The target is dynein light chain roadblock-type 1 from Entomobryomorpha.

Target sequence: MSEKEHKNSGPRIEDLMVVEKVESIIDRISGHKNVEGVIVCDKEGAAIQTTMDNTNTVMYAEGIRNAVIMGTSMVRDCDPTNDLLYIRIGSKKLEMLAHSDPDYLAIVIQSRIKAAKKEVEQNAI

Starting minibinder: MLRIRLGRARNLVVDLEVDDDSSRTYFIENGELSIPMPKDIKTLRIRIYPKDGDPDDYIEFYARRR

Predicted structure:
């Protein structure tokens, strides 16, 4: 008997939103498929809590912060009172989802290399 | 007016979705694109990716007005 599996899909933007504490964001997201890391940082890019080593934390946080600056500018070109809600970035090996909240940035790094064996099972005819 | 300025980046595709309408596609050949926008946009999704590159390489921005 097991219920460990309702998380077959990747994290959603709602999962990055703070409901209570930063720790609960990490707990909520870490169970999702192919999550390689979760980073929560302040608006200056300083890590508040991270599941990754310092080198990766700094690298991803800086990149996302730069993307947030660009995205915020583009959104405000259309409506100066509007704000960027999220950014998604894809590459061959991974995807990143970032939520920009007034007080923090929450970043999830996911591997594209799929849920290990599930792709292999689909090849049977 | 939506202004997308990516320095010297070239050969990019921009997919733009406004208020859940069908997306429209634009091209950036020389680093800059300006798109006239309607008033009172509630949601905005901007996806940027290489024209002849790997479709897995992209950046997407999403905004929703309160």
């Amino acid at each position: 008997m097991s219920e460990k599996e309702h998380k077959n899909s990747g994290p959603r933007i709602e999962d990055l939103m703070v409901v209570e504490k930063v720790e609960s964001i990490i707990d909520r997201i870490s169970g999702h498929k192919n999550v390689e890391g979760v980073i929560v940082c302040d608006k200056e890019g300083a890590a508040i809590q991270t599941t990754m080593d310092n080198t990766n934390t700094v690298m991803y946080a800086e990149g996302i912060r730069n993307a947030v600056i660009m995205g915020t500018s583009m959104v405000r070109d259309c409506d100066p009172t509007n704000d960027l809600l999220y950014i998604r970035i894809g590459s061959k090996k991974l995807e990143m989802l970032a939520h920009s909240d007034p007080d923090y940035l929450a970043i999830v790094i996911q591997s594209r290399i799929k849920a290990a064996k599930k792709e292999v099972e689909q090849n049977a005819i | 007016m939506l202004r997308i300025r990516l320095g010297r980046a070239r050969n990019l595709v921009v997919d733009l979705e406004v208020d859940d309408d069908s997306s429209r596609t634009y091209f950036i050949e020389n680093g800059e694109l300006s798109i006239p926008m309607p008033k009172d946009i509630k949601t905005l999704r901007i996806r940027i990716y290489p024209k002849d590159g790997d479709p897995d390489d992209y950046i997407e921005f999403y905004a929703r007005r309160r």

Every structure and outcome here is a computed prediction, and none is a laboratory measurement.

The first variant, D15E+E17A+I28L, leaves the modelled interaction about as strong as in the starting design. Binder positions 15 and 17 lie on strand 2 and position 28 on strand 3, and none holds a lasting contact with the target before or after. The binder's terminal Arg66 picks up a backbone hydrogen bond to target Thr81 and a salt bridge to target Asp83, without evident benefit. The starting design remains the incumbent.

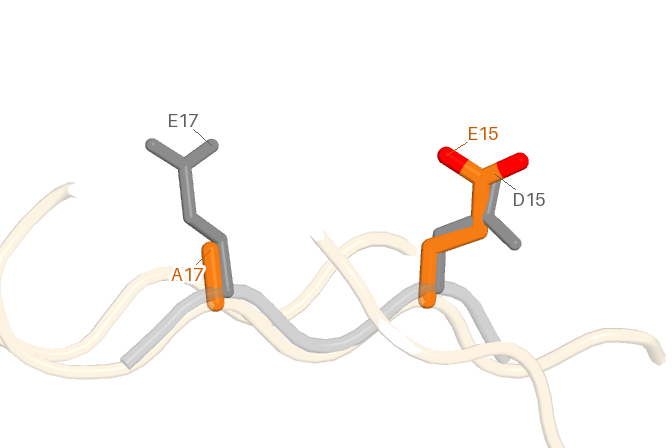
D15E and E17A, with old side chains gray and new ones orange; target residues, blue in close-ups, are too distant to appear here. Throughout, dashed lines are the polar contacts of just the one model drawn; the text counts only contacts that most of the models share.

With M1I+R3D+A63E+R65K, the modelled interaction gets far weaker. In the incumbent, binder Met1 grazes the target, the Arg3 backbone bonds to target Asp77, Ala63 rests against target Val75, and Arg65 pairs with target Asp79. The variant cannot be placed reliably and is dropped. Two new carboxylates near an acidic surface, one also facing a hydrophobic valine, are a plausible cause.

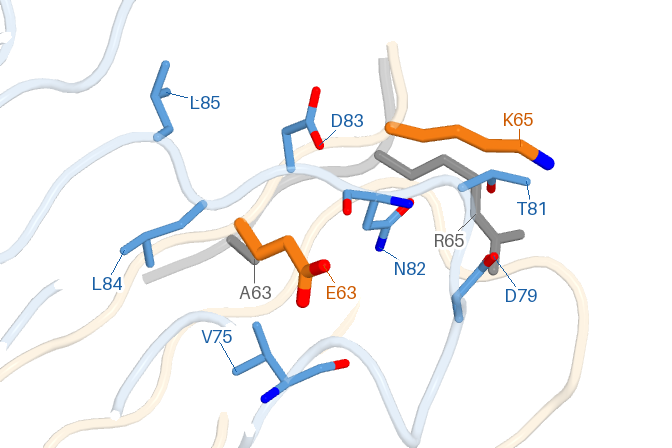
A63E and R65K beside target Val75, Asp79 and Thr81 through Leu85.

D57E+A63G+R65K+R66N makes the modelled interaction stronger and becomes the incumbent. In the binder loop before strand 6, the longer Glu57 now lies against target Lys92, while Asn66 at the tail forms a backbone hydrogen bond with target Thr81. On strand 6, Gly63 gives up most of the contact with target Val75, and Lys65 loses the salt bridge to target Asp79. Meanwhile binder Leu44 reaches Val75, and binder Ile41 engages target Cys78 and Asp79. Removing the methyl at position 63 may let these neighbours settle closer, though the four changes share the result.

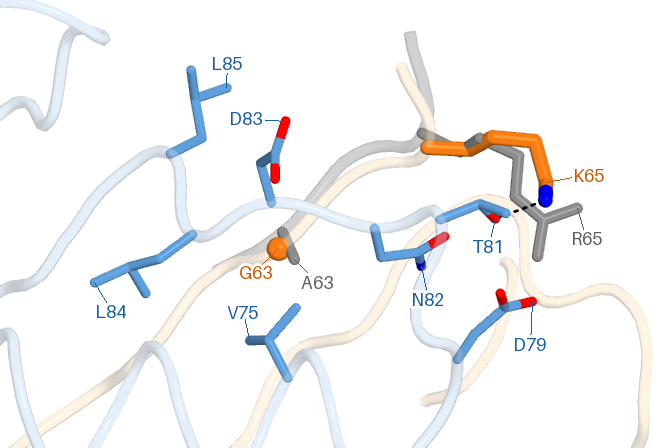
A63G and R65K, shown with target Val75, Asp79 and Thr81 through Leu85.

L6A+I41V+K65R brings no appreciable change in modelled strength, so the incumbent stays. Shortening two binder loop residues removes the contact of Leu6 with target Met70 and that of Ile41 with target Cys78, although Val41 keeps its backbone hydrogen bonds. Binder Arg65 regains the salt bridge to target Asp79 and bonds to target Thr81 and Asn82. The polar gains may offset the lost packing, or neither may matter much.

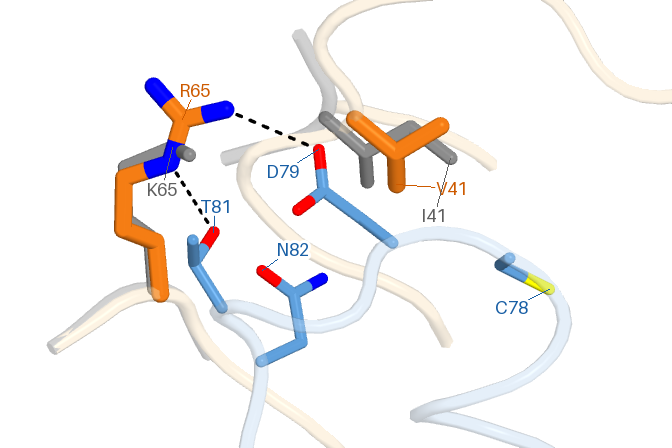
I41V and K65R near target Cys78, Asp79, Thr81 and Asn82.

The modelled interaction weakens sharply with I46V+D56H+E60L, which has no dependable bound arrangement and is set aside. In the incumbent, binder Asp56 bonds to the backbone of target Ser91 and forms a salt bridge with target Arg112, which histidine cannot reproduce. Binder Ile46 touches target Met74, and Glu60 pairs its backbone with target Arg88. Leucine could keep that pairing in principle, so losing negative charge beside two target arginines is a reasonable suspect.

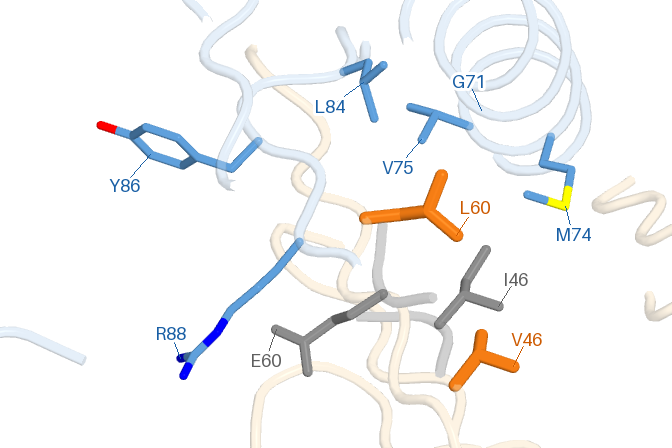
E60L and I46V laid onto the incumbent's pose, with target Met74, Val75, Tyr86 and Arg88.

Y58W+I59A+E60Q+K65T also gives a much weaker modelled interaction and is not kept. All four changes fall on binder strand 6. In the incumbent, Tyr58 covers target Arg88 through Gly90 and hydrogen-bonds to target Glu95, Ile59 nestles against target Ile87 and Ile89, Glu60 pairs with Arg88, and Lys65 makes only light contact. The variant's placement is uncertain, but removing a hydroxyl, a branched hydrophobic group and a charge from consecutive residues probably undermines the pairing of binder and target strands.

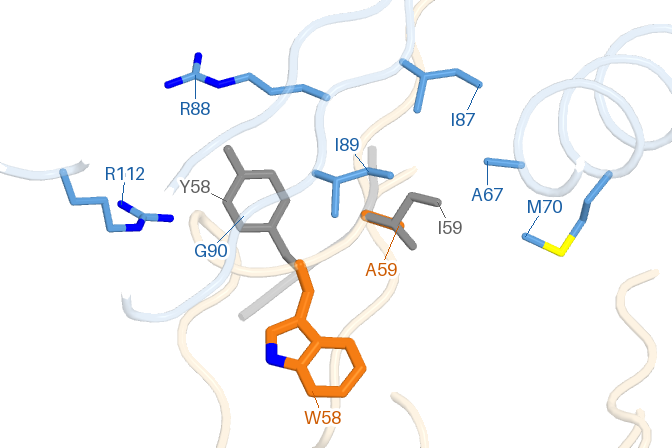
Y58W and I59A superimposed on the incumbent's pose, near target Ile87 through Gly90 and Arg112.

Under I4V+I41V+K42E, the modelled interaction holds level and the incumbent stands. On binder strand 1, Val4 still reaches target Met74, though binder Ile46 no longer does. Val41 again loses target Cys78 while keeping its backbone bonds, and binder position 42 only brushes target Asn82 with either charge. These positions appear to tolerate such changes.

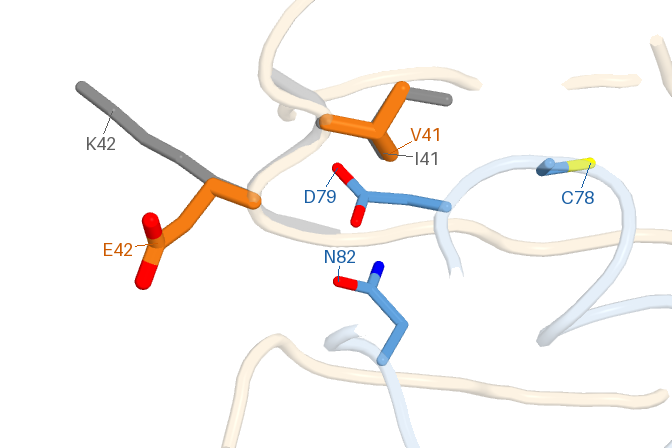
I41V and K42E next to target Cys78, Asp79 and Asn82.

D40H+I46V+E57H+K65T weakens the modelled interaction and is discarded. Binder His40 loses a faint contact with target Asp79, while Val46 retains target Met74. His57 lies against target Ser91 and Lys92, and Thr65 meets target Thr81 and Asn82. Elsewhere, binder Glu60 gains a salt bridge to target Arg88, but Ile41 lets go of target Cys78 and Asn82, and Asn66 loses its backbone bond to Thr81. With gains and losses so mixed, the contacts do not clearly explain the decline.

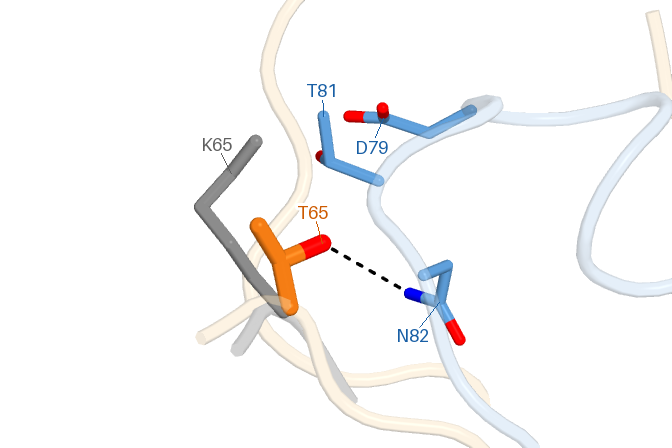
K65T with target Asp79, Thr81 and Asn82.

With E29P+L44V+F61Y, the modelled interaction gets stronger, and this variant takes over as incumbent. Binder Pro29 sits in a loop with no stable target contact. On strand 5, Val44 keeps leucine's contacts with target Val75 and Cys78. On strand 6, Tyr61 stays against target Gly71, Met74, Leu84 and Ile87 but leaves Met70. Binder Arg3 and Asp40 gain backbone hydrogen bonds to target Asp77 and Asp79, respectively, while binder Ile46 eases away from Met74. Valine is compact and favors strands, so it may improve the fit against the target helix, but its effect cannot be separated from the others.

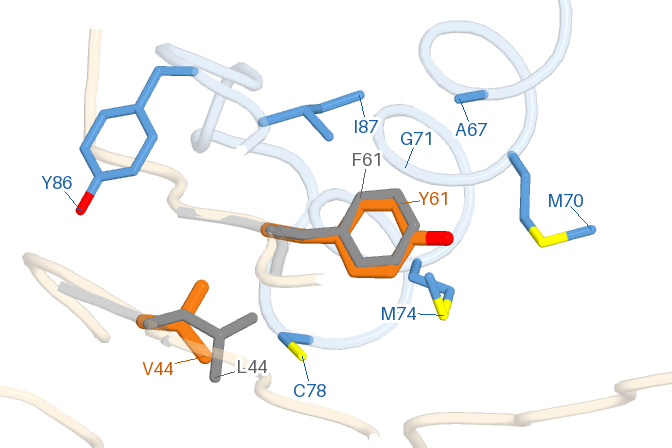
F61Y and L44V among target Met70, Gly71, Met74, Cys78 and Ile87.

M1N+M37W+Y58W leaves the modelled interaction far weaker, and the incumbent is retained. Binder Asn1 loses methionine's backbone bond to target Asp77, and the neighbouring Leu2 and Arg3 also shed contacts. In a binder loop, Trp37 touches and hydrogen-bonds to target Cys78, but Val44 loses that residue, perhaps crowded out. Binder Trp58 preserves the strand pairing yet lacks tyrosine's hydrogen bond to target Glu95. Extra packing on target Met74 by binder Ile4, Ile46 and Ile48 does not compensate.

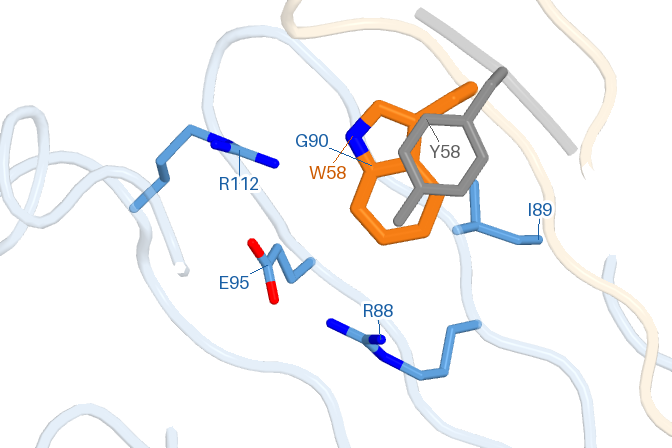
Y58W against target Arg88, Ile89, Gly90, Glu95 and Arg112.

M37W+V44A+R45V+E60L greatly weakens the modelled interaction and is dropped, with no trustworthy complex to inspect. In the incumbent, binder Met37 and Val44 share target Cys78, while Arg45 and Glu60 both hydrogen-bond to target Tyr86. Valine and leucine side chains cannot make those bonds, and tryptophan and alanine reshape the hydrophobic patch. Either disruption could account for the loss.

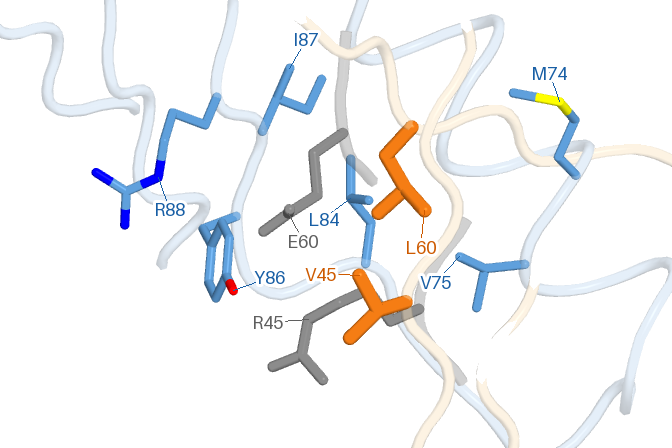
E60L and R45V placed on the incumbent's pose, with target Leu84, Tyr86, Ile87 and Arg88.

For I46F+Y62M+K65Y+N66L, the modelled interaction is much weaker than the incumbent's, and nothing is carried forward. Binder Phe46 presses on target Met74, and Met62 keeps tyrosine's backbone bonds and packing with target Leu85 and Tyr86. The clearer damage is at the binder's tail, where Tyr65 and Leu66 lose the hydrogen bonds to target Thr81 and Asp83. Binder Arg3, Asp40 and Val44 also lose contacts along target residues 77 to 79. Large hydrophobic groups may suit the polar surface under the tail poorly.

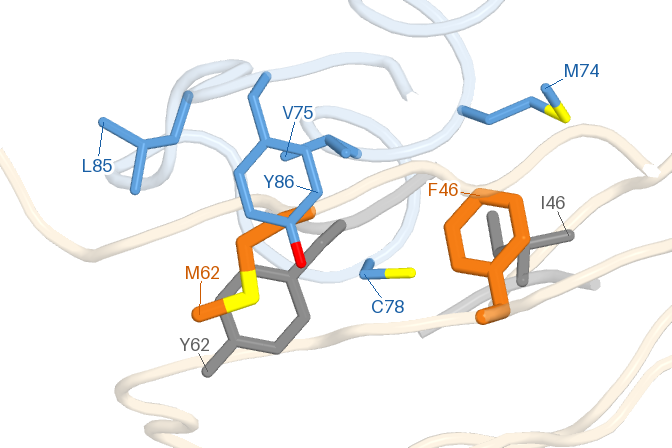
Y62M and I46F beside target Met74, Val75, Cys78, Leu85 and Tyr86.

M1K+V44M+G63R produces a far weaker modelled interaction and is rejected. Binder Arg63 gains a salt bridge to target Asp83, but Met44 holds only target Val75, and Lys1 loses the backbone bond to target Asp77. Binder Arg3, Met37 and Asp40 lose their contacts with target Asp77, Cys78 and Asp79. Despite some added packing on target Met74, the longer side chains at 44 and 63 may wedge the binder away from the end of the helix.

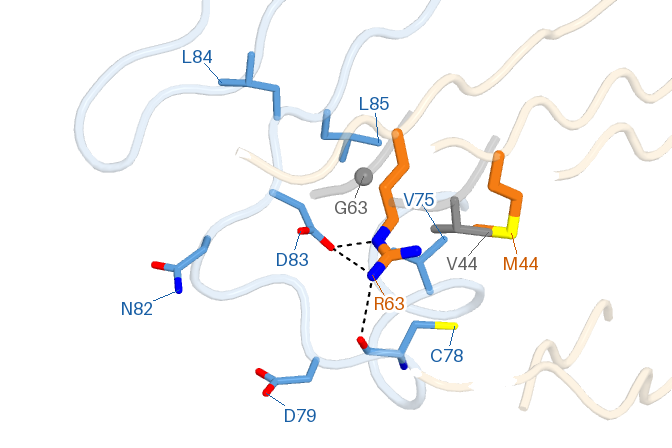
G63R and V44M with target Val75, Cys78, Asp79 and Asn82 through Leu85.

With L6F+E60K+K65T, the modelled interaction again gets much weaker, leaving the incumbent in place. No reliable binding geometry emerges. Before the changes, binder Leu6 only skims target Met70, Lys65 bonds to target Thr81, and Glu60 bonds to target Tyr86 and the backbone of Arg88. Lysine at 60 would put a positive charge beside that arginine. Repulsion is a likely contributor, especially as an earlier variant with Thr65 still docked, though Phe6 cannot be excluded.

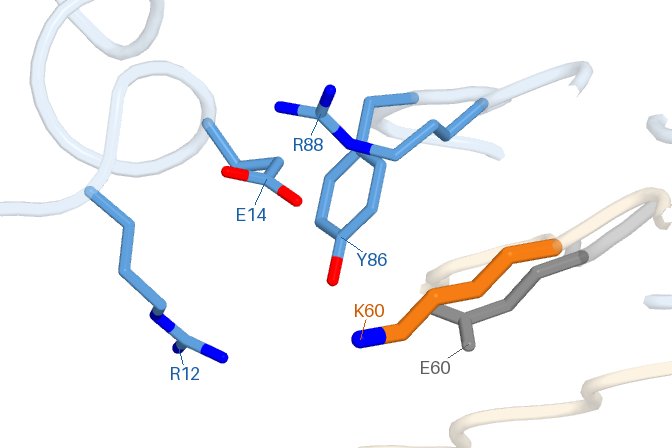
E60K near target Arg12, Glu14, Tyr86 and Arg88.

A large drop in modelled strength follows D56Y+I59W+E60Q, which is not adopted. The variant has no well-defined position on the target, so only the old contacts offer clues. Binder Tyr56 cannot replace aspartate's salt bridge to target Arg112, Gln60 removes the charge beside target Arg88, and Trp59 may be too large for isoleucine's place against target Ile87 and Ile89.

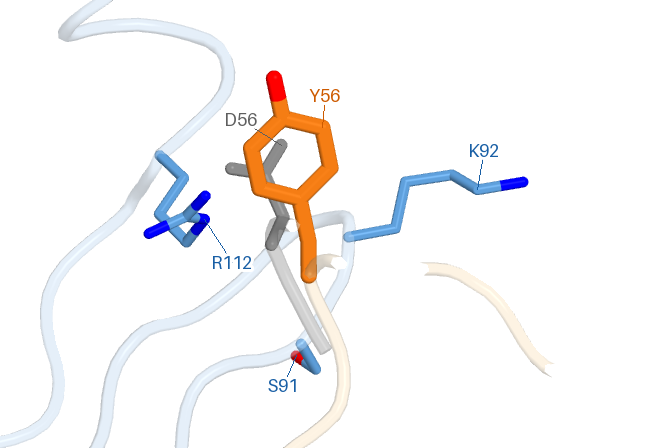
D56Y beside target Ser91, Lys92 and Arg112.

M37F+V44W+Y62W makes the modelled interaction far weaker and does not replace the incumbent. Local contacts largely survive: binder Phe37 meets target Cys78, and Trp62 keeps target Leu85 and Tyr86. Binder Trp44 retains target Val75 but trades Cys78 for Leu84 and Asn82. Although binder Lys65 gains a salt bridge to target Asp79, the backbone bonds from binder Met1, Arg3 and Asp40 to target Asp77 and Asp79 disappear. Added bulk again seems to disturb the fit around the helix end.

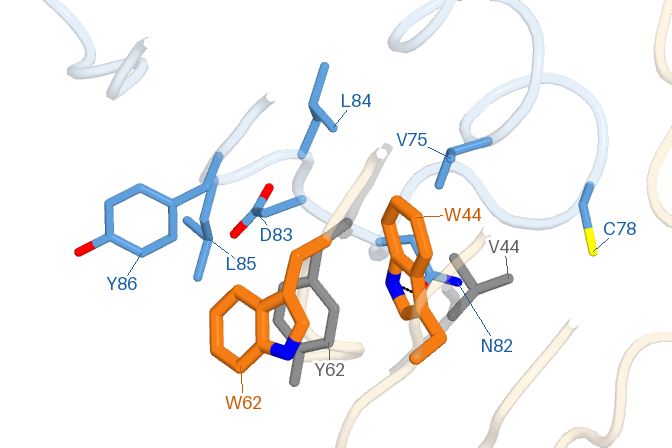
Y62W and V44W among target Val75, Cys78 and Asn82 through Tyr86.

The best design overall is the incumbent established by E29P+L44V+F61Y, which also carries D57E+A63G+R65K+R66N. Its modelled interaction is stronger than the starting design's, and its interface is predicted with confidence.

Final sequence: MLRIRLGRARNLVVDLEVDDDSSRTYFIPNGELSIPMPKDIKTVRIRIYPKDGDPDEYIEYYGRKN

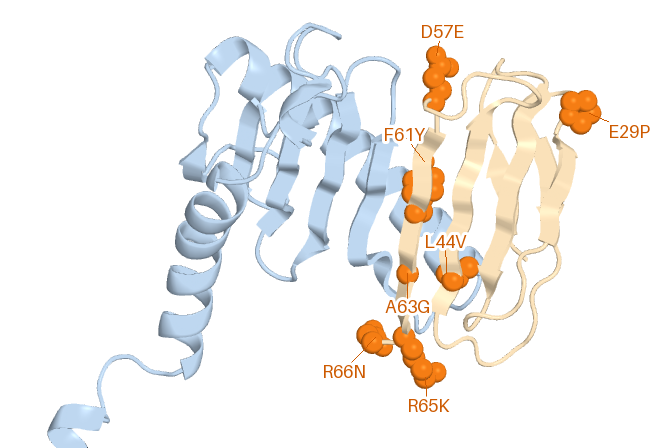
The final complex, with the target pale blue, the binder pale orange and side chains that differ from the start as orange spheres.

The predictions favor a binder that lays a strand along target Asp83 through Gly90, paired through the backbones of binder residues 58, 60, 62 and 64. The preferred side chains are tyrosine at 58 to reach target Glu95, isoleucine at 59 against target Ile87 and Ile89, an aromatic ring at 61 between the target's helix and strand, and tyrosine at 62 over target Leu85 and Tyr86. Binder Asp56 and Glu60 supply negative charge near target Arg112 and Arg88, and binder Arg45 adds a hydrogen bond to Tyr86. Every variant replacing either acid loses its reliable placement, although always alongside other changes.

Around target Met74 through Asp79, the predictions favor moderately sized hydrophobic residues, as in binder Leu2, Met37, Ile41 and Val44, with a very small residue at 63. This combination appears to let the binder backbone reach target Asp77 and Asp79. A polar tail such as Lys65 and Asn66 suits target Thr81 and Asp83. As far as grouped changes can show, the things to avoid are large aromatics at binder positions 37 and 44, long charged side chains at 63, a hydrophobic tail, tryptophan at 58, and removal or reversal of the charges at 56 and 60.